The starting design is a nanobody modelled against a HicB family antitoxin, from a type II toxin-antitoxin system of the Patescibacteria group. Its CDRs lie over a target helix and nearby loops, while its framework rests against the target's strands.

Target sequence: MNVFTYRTIIEKDGKHYHGYVPALAGCHTQGKTIEETQKNLQEAMKGWILARKELKWPVPEDGLIETLQTVTIPSGGSQTSVAYA

Starting binder sequence: QVQLQESGGGLVQPGGSLRLSCAASGSTSPIPVMGWYRQPPGKQREWVATILINGITNYADSVKGRFAISRDNAKNTVYLQMNDLKPEDTAVYYCNAVVYDVESWGQGTQVTVSS

Here is the predicted structure of the unmutated complex.
Amino acid sequence: MNVFTYRTIIEKDGKHYHGYVPALAGCHTQGKTIEETQKNLQEAMKGWILARKELKWPVPEDGLIETLQTVTIPSGGSQTSVAYA
Amino acid sequence: QVQLQESGGGLVQPGGSLRLSCAASGSTSPIPVMGWYRQPPGKQREWVATILINGITNYADSVKGRFAISRDNAKNTVYLQMNDLKPEDTAVYYCNAVVYDVESWGQGTQVTVSS
């Protein structure tokens, strides 16, 4: 049994969710809920990986680094000097 | 590098059908992933459907049951049968192919659904 682990992205798209796998180009799905989209992504990833293995091609590793950053923007009265048009 | 050429777009009435084709050339290797995306007027490009070399398909929810993706591996050609077309399906449709880690895109074919 081989284990493959990838970061996945789920974006809200109207009343649906779109899921994709950045390390696996072309691996997409949609679902009506986040949970359904996660389940559908697992199936899409399995298909993607199996297609590569059938060709005897290497399956890419996930080399992504994900971070979360927070910035604070002053509120109330103050305007930045950034070009305001 | 894979080169993609779409065809089959046009003007169609609501409820009508169109079949898009996309021929891939310039590849000496199999193409494990092919797909269709679309860009509606004034909006970002969005995923429509994907087909793998082993025949597995996946669809955006908005087109499930109306669109069918298929491929002819001998011709390296992907098709999109679009049935029950609606005005919101109006977009430029782009063919996509992935070989190794590289995505390739066609130049697009216009589909307009208007009464």

All structures and binding changes here are computed predictions, not experimental observations. Numbering is sequential along each chain rather than by an antibody scheme.

CDR1 covers the target's Gly26, Trp48, Leu55 and Trp57, and CDR2 meets its Thr29 and Gly47. CDR3 reaches target Ala25, Arg52 and Trp57, with binder Asp101 forming a salt bridge to the arginine. In the framework, Tyr37 and Trp47 both lie against target His28.

Trial 1 makes N58F in CDR2, where binder Asn58 rests on target Thr29 and hydrogen-bonds to it. Set against the starting design, our first baseline, the variant is predicted to be a weaker binder. It has no reliable pose to inspect, but phenylalanine's side chain cannot make that hydrogen bond and may be too bulky beside the strand.

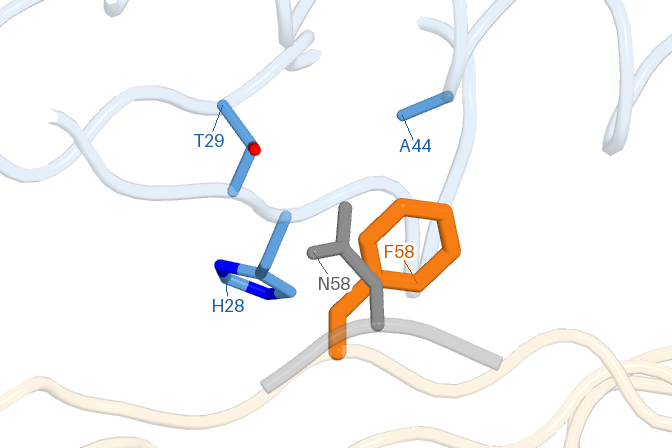
N58F is shown near target His28, Thr29 and Ala44, with the old side chain gray, the new one orange and the target's residues blue. Throughout, dashed lines are the polar contacts of just the one model drawn; the discussion ignores those that don't recur across predictions.

Trial 2 combines P30G and Y100R. In CDR1, Pro30 lies on target Leu55; in CDR3, Tyr100 lies on target Trp57 and has a backbone hydrogen bond to Arg52. One would expect this variant to bind far more weakly than the baseline. It cannot be placed with confidence, and although losing two rings from a hydrophobic patch is a plausible cause, their effects are not separated.

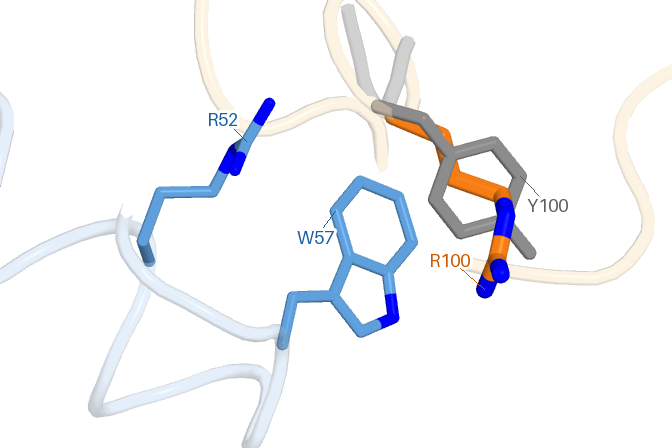
Y100R is shown with target Arg52 and Trp57.

Trial 3 modifies the binder through Y100G alone, at the tyrosine beside target Trp57 and Arg52. Predicted affinity falls sharply. No dependable pose emerges, but the single edit shows that the position matters, probably because the ring covers Trp57 and because glycine would loosen CDR3.

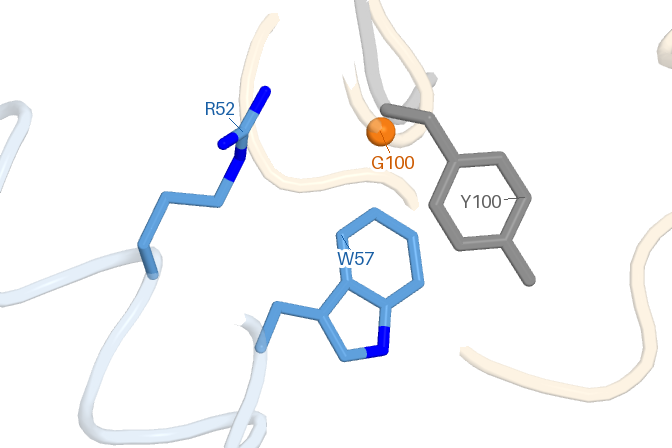
Y100G is shown with target Arg52 and Trp57.

Trial 4 pairs N54S and Y59T in CDR2. Binder Asn54 only grazes target Gly47, Ala51 and Glu54, and binder Tyr59 has no persistent contact. The variant is predicted to outbind the baseline, and both edits are carried forward. Ser54 makes no consistent contact, while Thr59 just brushes target Gln30. These contacts do not explain the gain, and neither edit can claim it alone.

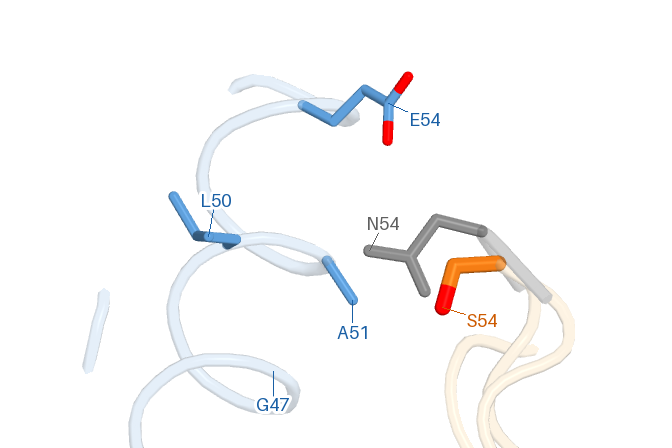
N54S is shown with target Gly47, Leu50, Ala51 and Glu54.

Trial 5 makes P32L in CDR1, where the baseline's proline sits against target Arg52, Leu55 and Trp57. The variant is a stronger predicted binder and becomes the baseline. Leu32 nestles among target Trp48, Ala51, Arg52 and Leu55, suggesting that its longer hydrophobic side chain fills this helix face better. Binder Leu52 also gains target Trp48, and the Asp101 salt bridge seen at the start returns. In exchange, binder Val33 leaves Trp48, and binder Asn58 lets go of target Thr29.

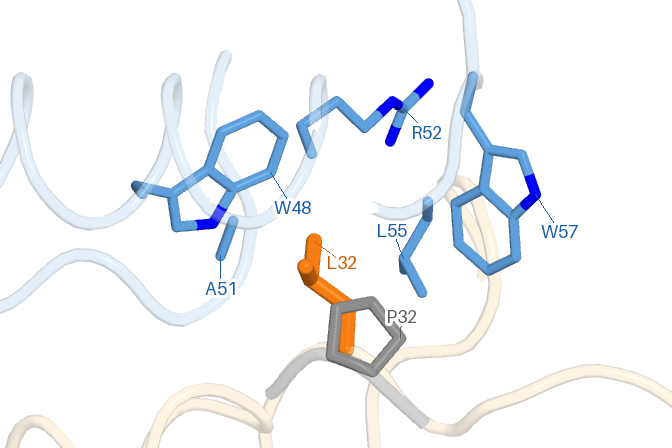
P32L is shown with target Trp48, Ala51, Arg52, Leu55 and Trp57.

Trial 6 combines V33I and T59Y. Binder Val33 sits on target Gly26, and binder Thr59 skims target Gln30. One would expect the variant to bind more weakly than the baseline. Ile33 keeps Gly26 and adds target Trp48, but binder Leu52 loses that tryptophan and binder Leu32 loses target Arg52. The extra methyl group may displace its neighbours, though the restored Tyr59, again without a lasting contact, could also be responsible.

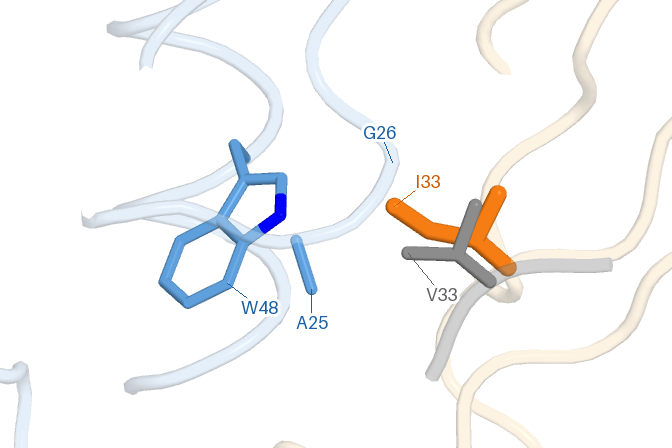
V33I is shown with target Ala25, Gly26 and Trp48.

Trial 7 modifies the binder through V33Y and T50Y. Val33 rests on target Gly26, while Thr50 in CDR2 lightly touches Gly26 and His28. Computed affinity falls steeply. Tyr33 still contacts Gly26, and Tyr50 adds only a graze of target Ala44. Binder Leu52 shifts from target Trp48 to Ala51, while binder Leu32 and Trp47 lose target Arg52 and His18, respectively. Together, the two rings probably crowd a closely fitting part of the interface.

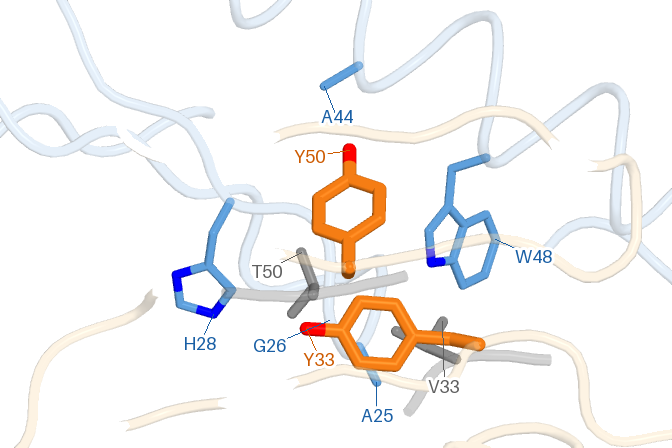
V33Y and T50Y are shown with target Ala25, Gly26, His28, Ala44 and Trp48.

Trial 8 makes L52S in CDR2, where the leucine lies across target Gly47 and Trp48. This binder is predicted to underperform the baseline by a wide margin. Its placement is uncertain, but a glycine in a helix leaves a shallow hollow, which leucine can presumably fill and a short, polar serine cannot.

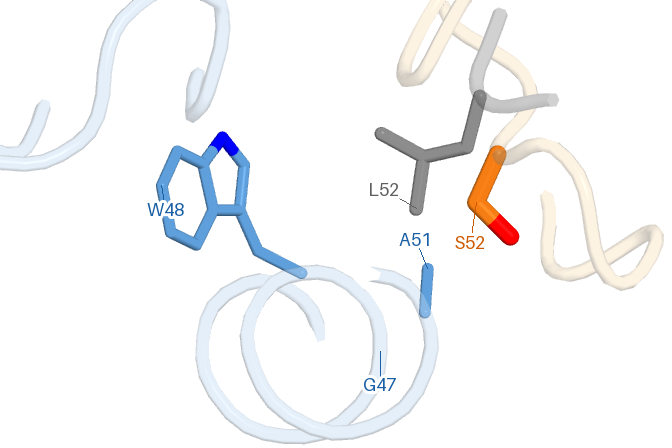
L52S is shown with target Gly47, Trp48 and Ala51.

Trial 9 makes V98K in CDR3, where the valine contacts target Ala25. Set against the baseline, the variant is a much weaker predicted binder. It finds no convincing pose, perhaps because a long, charged side chain would be buried against a small nonpolar one.

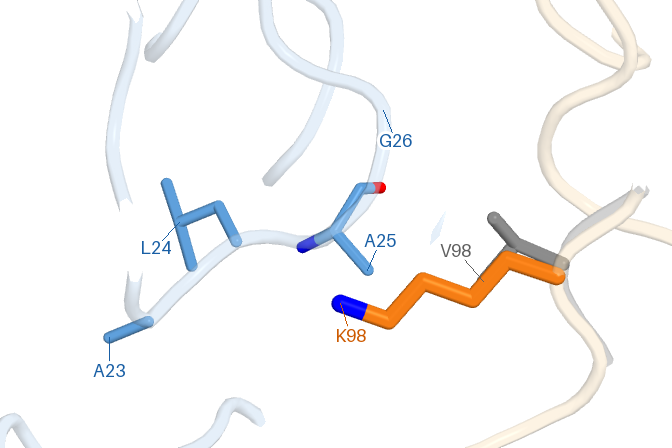
V98K is laid onto the baseline's pose beside target Ala23, Leu24, Ala25 and Gly26.

Trial 10 pairs S29I and L52V. Ser29 in CDR1 just reaches target Trp57, and binder Leu52 covers target Gly47 and Trp48. One would expect weaker binding than the baseline's. Ile29 now leans on Trp57, but Val52 only skims target Gly47 and Ala51, and binder Leu32 loses target Leu55. Valine is probably too short, as serine seemed to be, although this pair does not isolate it.

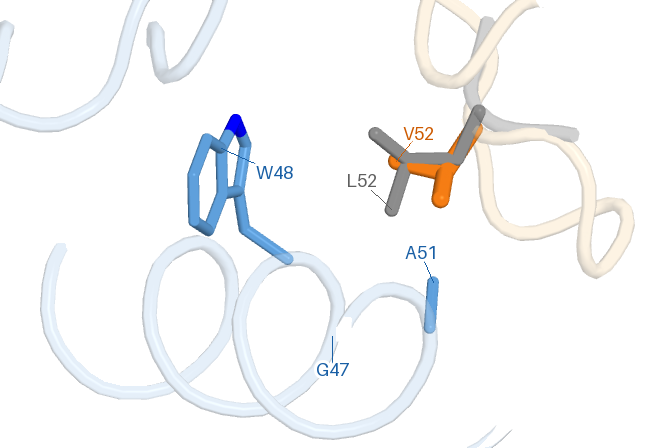
L52V is shown with target Gly47, Trp48 and Ala51.

Trial 11 modifies the binder through L32I, at the leucine touching target Trp48, Ala51, Arg52 and Leu55. Predicted affinity falls. Ile32 keeps Ala51 and Arg52 and picks up target Trp57, but gives up Trp48 and Leu55; elsewhere, binder Asn58 regains its hydrogen bond to target Thr29. The two side chains are isomers, so where they branch seems to decide the fit.

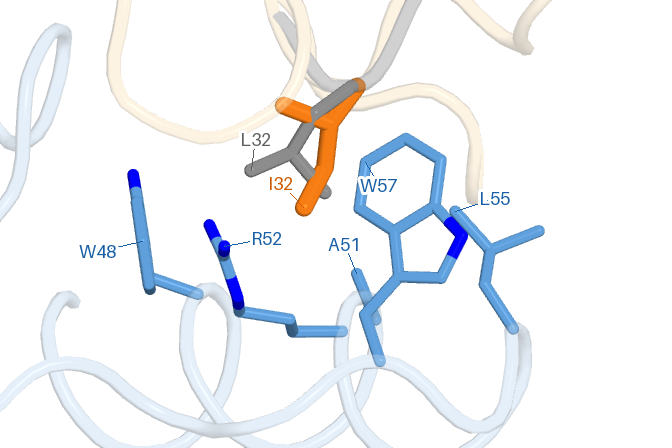
L32I is shown with target Trp48, Ala51, Arg52, Leu55 and Trp57.

Trial 12 combines P30G and V33T. Binder Pro30 rests on target Leu55 and Trp57, and binder Val33 on target Gly26. The variant is computed to bind far less well than the baseline. Gly30 retains only faint contact with both partners, and Thr33 merely brushes target Ala25, Gly26 and Trp48. A looser CDR1, a hydroxyl in a nonpolar spot, or both could account for the loss.

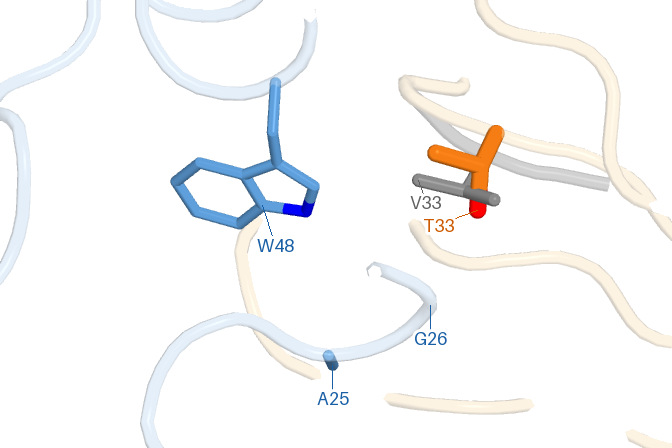
V33T is shown with target Ala25, Gly26 and Trp48.

Trial 13 makes L32G, again where the binder meets target Trp48, Ala51, Arg52 and Leu55. Against the baseline, the variant is predicted to be a far weaker binder. Gly32 only grazes target Leu55 and Trp57. Taken with proline and isoleucine, this suggests that the helix face needs both hydrophobic bulk and leucine's particular reach.

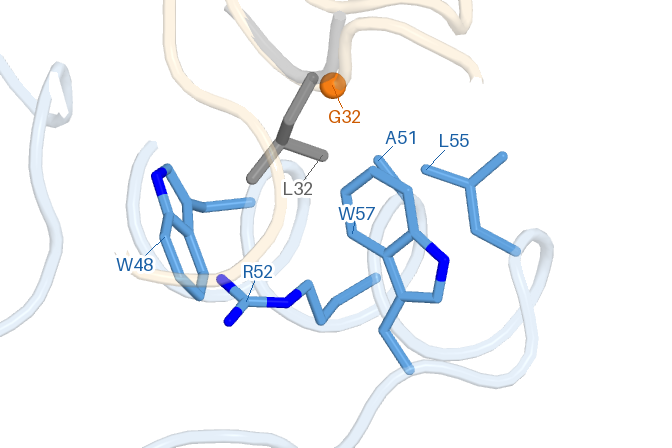
L32G is shown with target Trp48, Ala51, Arg52, Leu55 and Trp57.

Trial 14 pairs L32Q and V98R, at the binder's leucine on the target helix and its valine on target Ala25. One would expect the variant to bind much more weakly than the baseline. There is no trustworthy pose, and either edit could be responsible, since each puts a polar or charged group where a nonpolar one was packed.

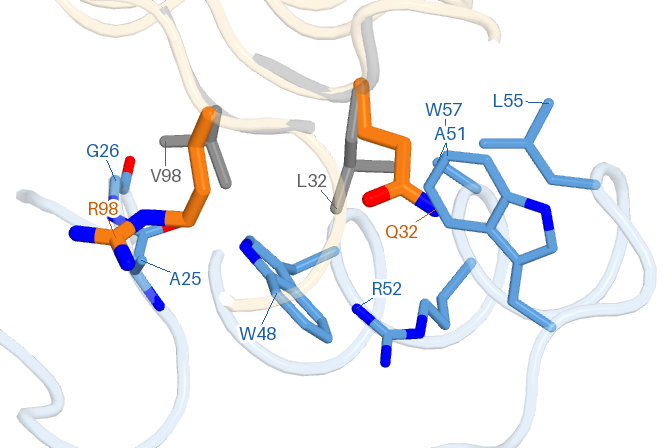
L32Q and V98R are laid onto the baseline's pose beside target Ala25, Gly26, Trp48, Ala51, Arg52, Leu55 and Trp57.

Trial 15 modifies the binder through P30I and Y100V. Pro30 touches target Leu55 and Trp57, while Tyr100 covers target Trp57 and Pro58 and has its backbone hydrogen bond to Arg52. Modelled affinity drops sharply. Ile30 keeps both partners, and Val100 keeps Trp57 and the hydrogen bond but misses Pro58. Loss of the broad aromatic ring would fit the Y100G result, though losing proline's rigidity may also contribute.

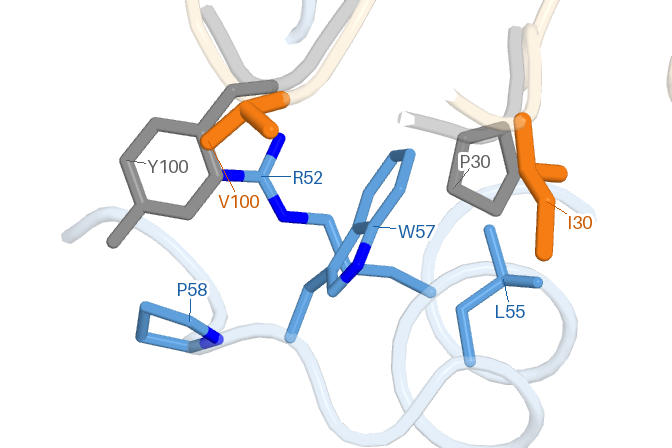
Y100V and P30I are shown with target Arg52, Leu55, Trp57 and Pro58.

Trial 16 makes S54G, where the binder's serine lightly touches target Ala51. The variant is predicted to underperform the baseline. Gly54 has no stable contact with the target. So little contact is lost that added flexibility in CDR2 may be the better explanation.

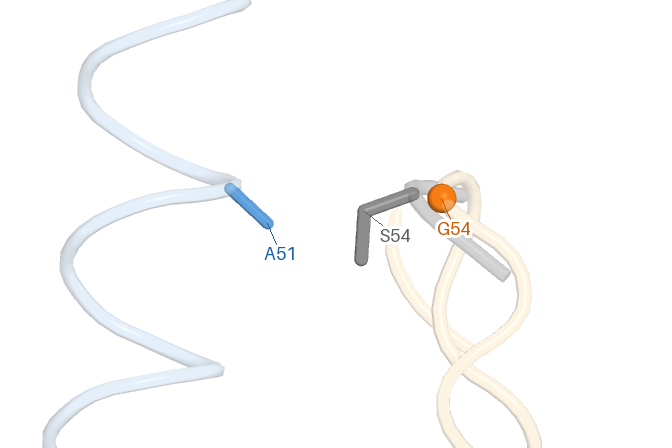
S54G is shown with target Ala51.

Trial 17 makes S54H at the same serine beside target Ala51. Set against the baseline, the variant is a weaker predicted binder. Yet His54 presses against target Ala51 and Glu54 and hydrogen-bonds to the glutamate, so the contacts do not explain the result. Burying these polar groups may cost more than the bond returns.

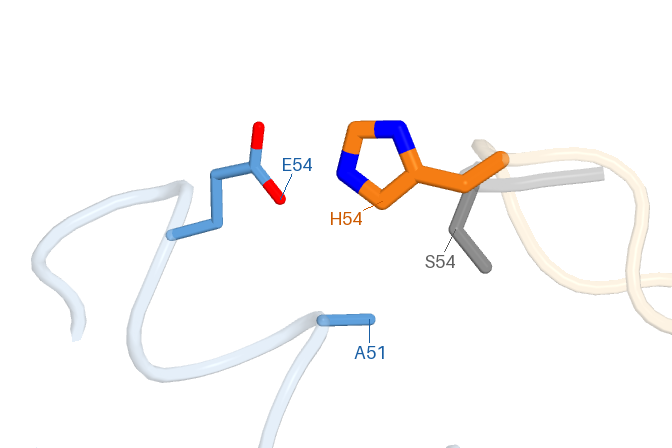
S54H is shown with target Ala51 and Glu54.

The best design overall is the one from trial 5, carrying P32L, N54S and Y59T. It is predicted to bind far better than the starting design, with moderate confidence in the modelled interface.

Final binder sequence: QVQLQESGGGLVQPGGSLRLSCAASGSTSPILVMGWYRQPPGKQREWVATILISGITNTADSVKGRFAISRDNAKNTVYLQMNDLKPEDTAVYYCNAVVYDVESWGQGTQVTVSS

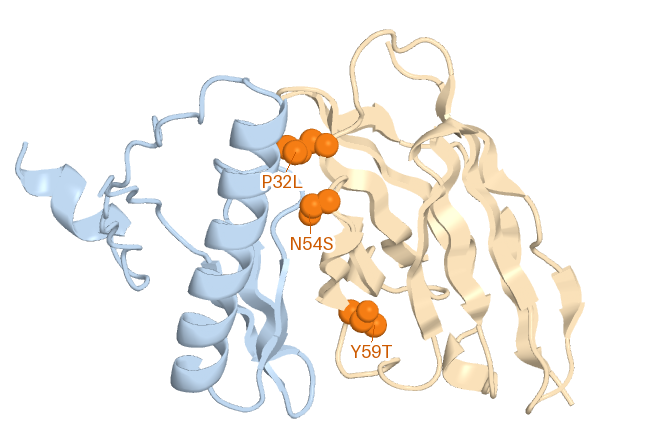
The whole final complex is shown with the target pale blue, the binder pale orange and the side chains that differ from the start as orange spheres.

Against this target, the predictions favor nonpolar side chains of closely matched shape. Leucines at binder positions 32 and 52 cover the target helix from Gly47 to Leu55, and a tyrosine at binder position 100 lies over target Trp57 and Pro58. Compact valines at binder positions 33 and 98 suit the target loop at Ala25 and Gly26, and binder Pro30 suits target Leu55 and Trp57, though positions 30 and 33 are tested only in paired edits. At the edge, they favor serine at binder position 54, carried together with Thr59.

The best design also retains the salt bridge from binder Asp101 to target Arg52, and framework Tyr37 and Trp47 on target His28, none of which is tested by an edit. The predictions argue against glycine in the contacting loops, shorter or polar replacements for the two leucines, positive charge at binder position 98, and extra bulk around binder positions 33, 50 and 58.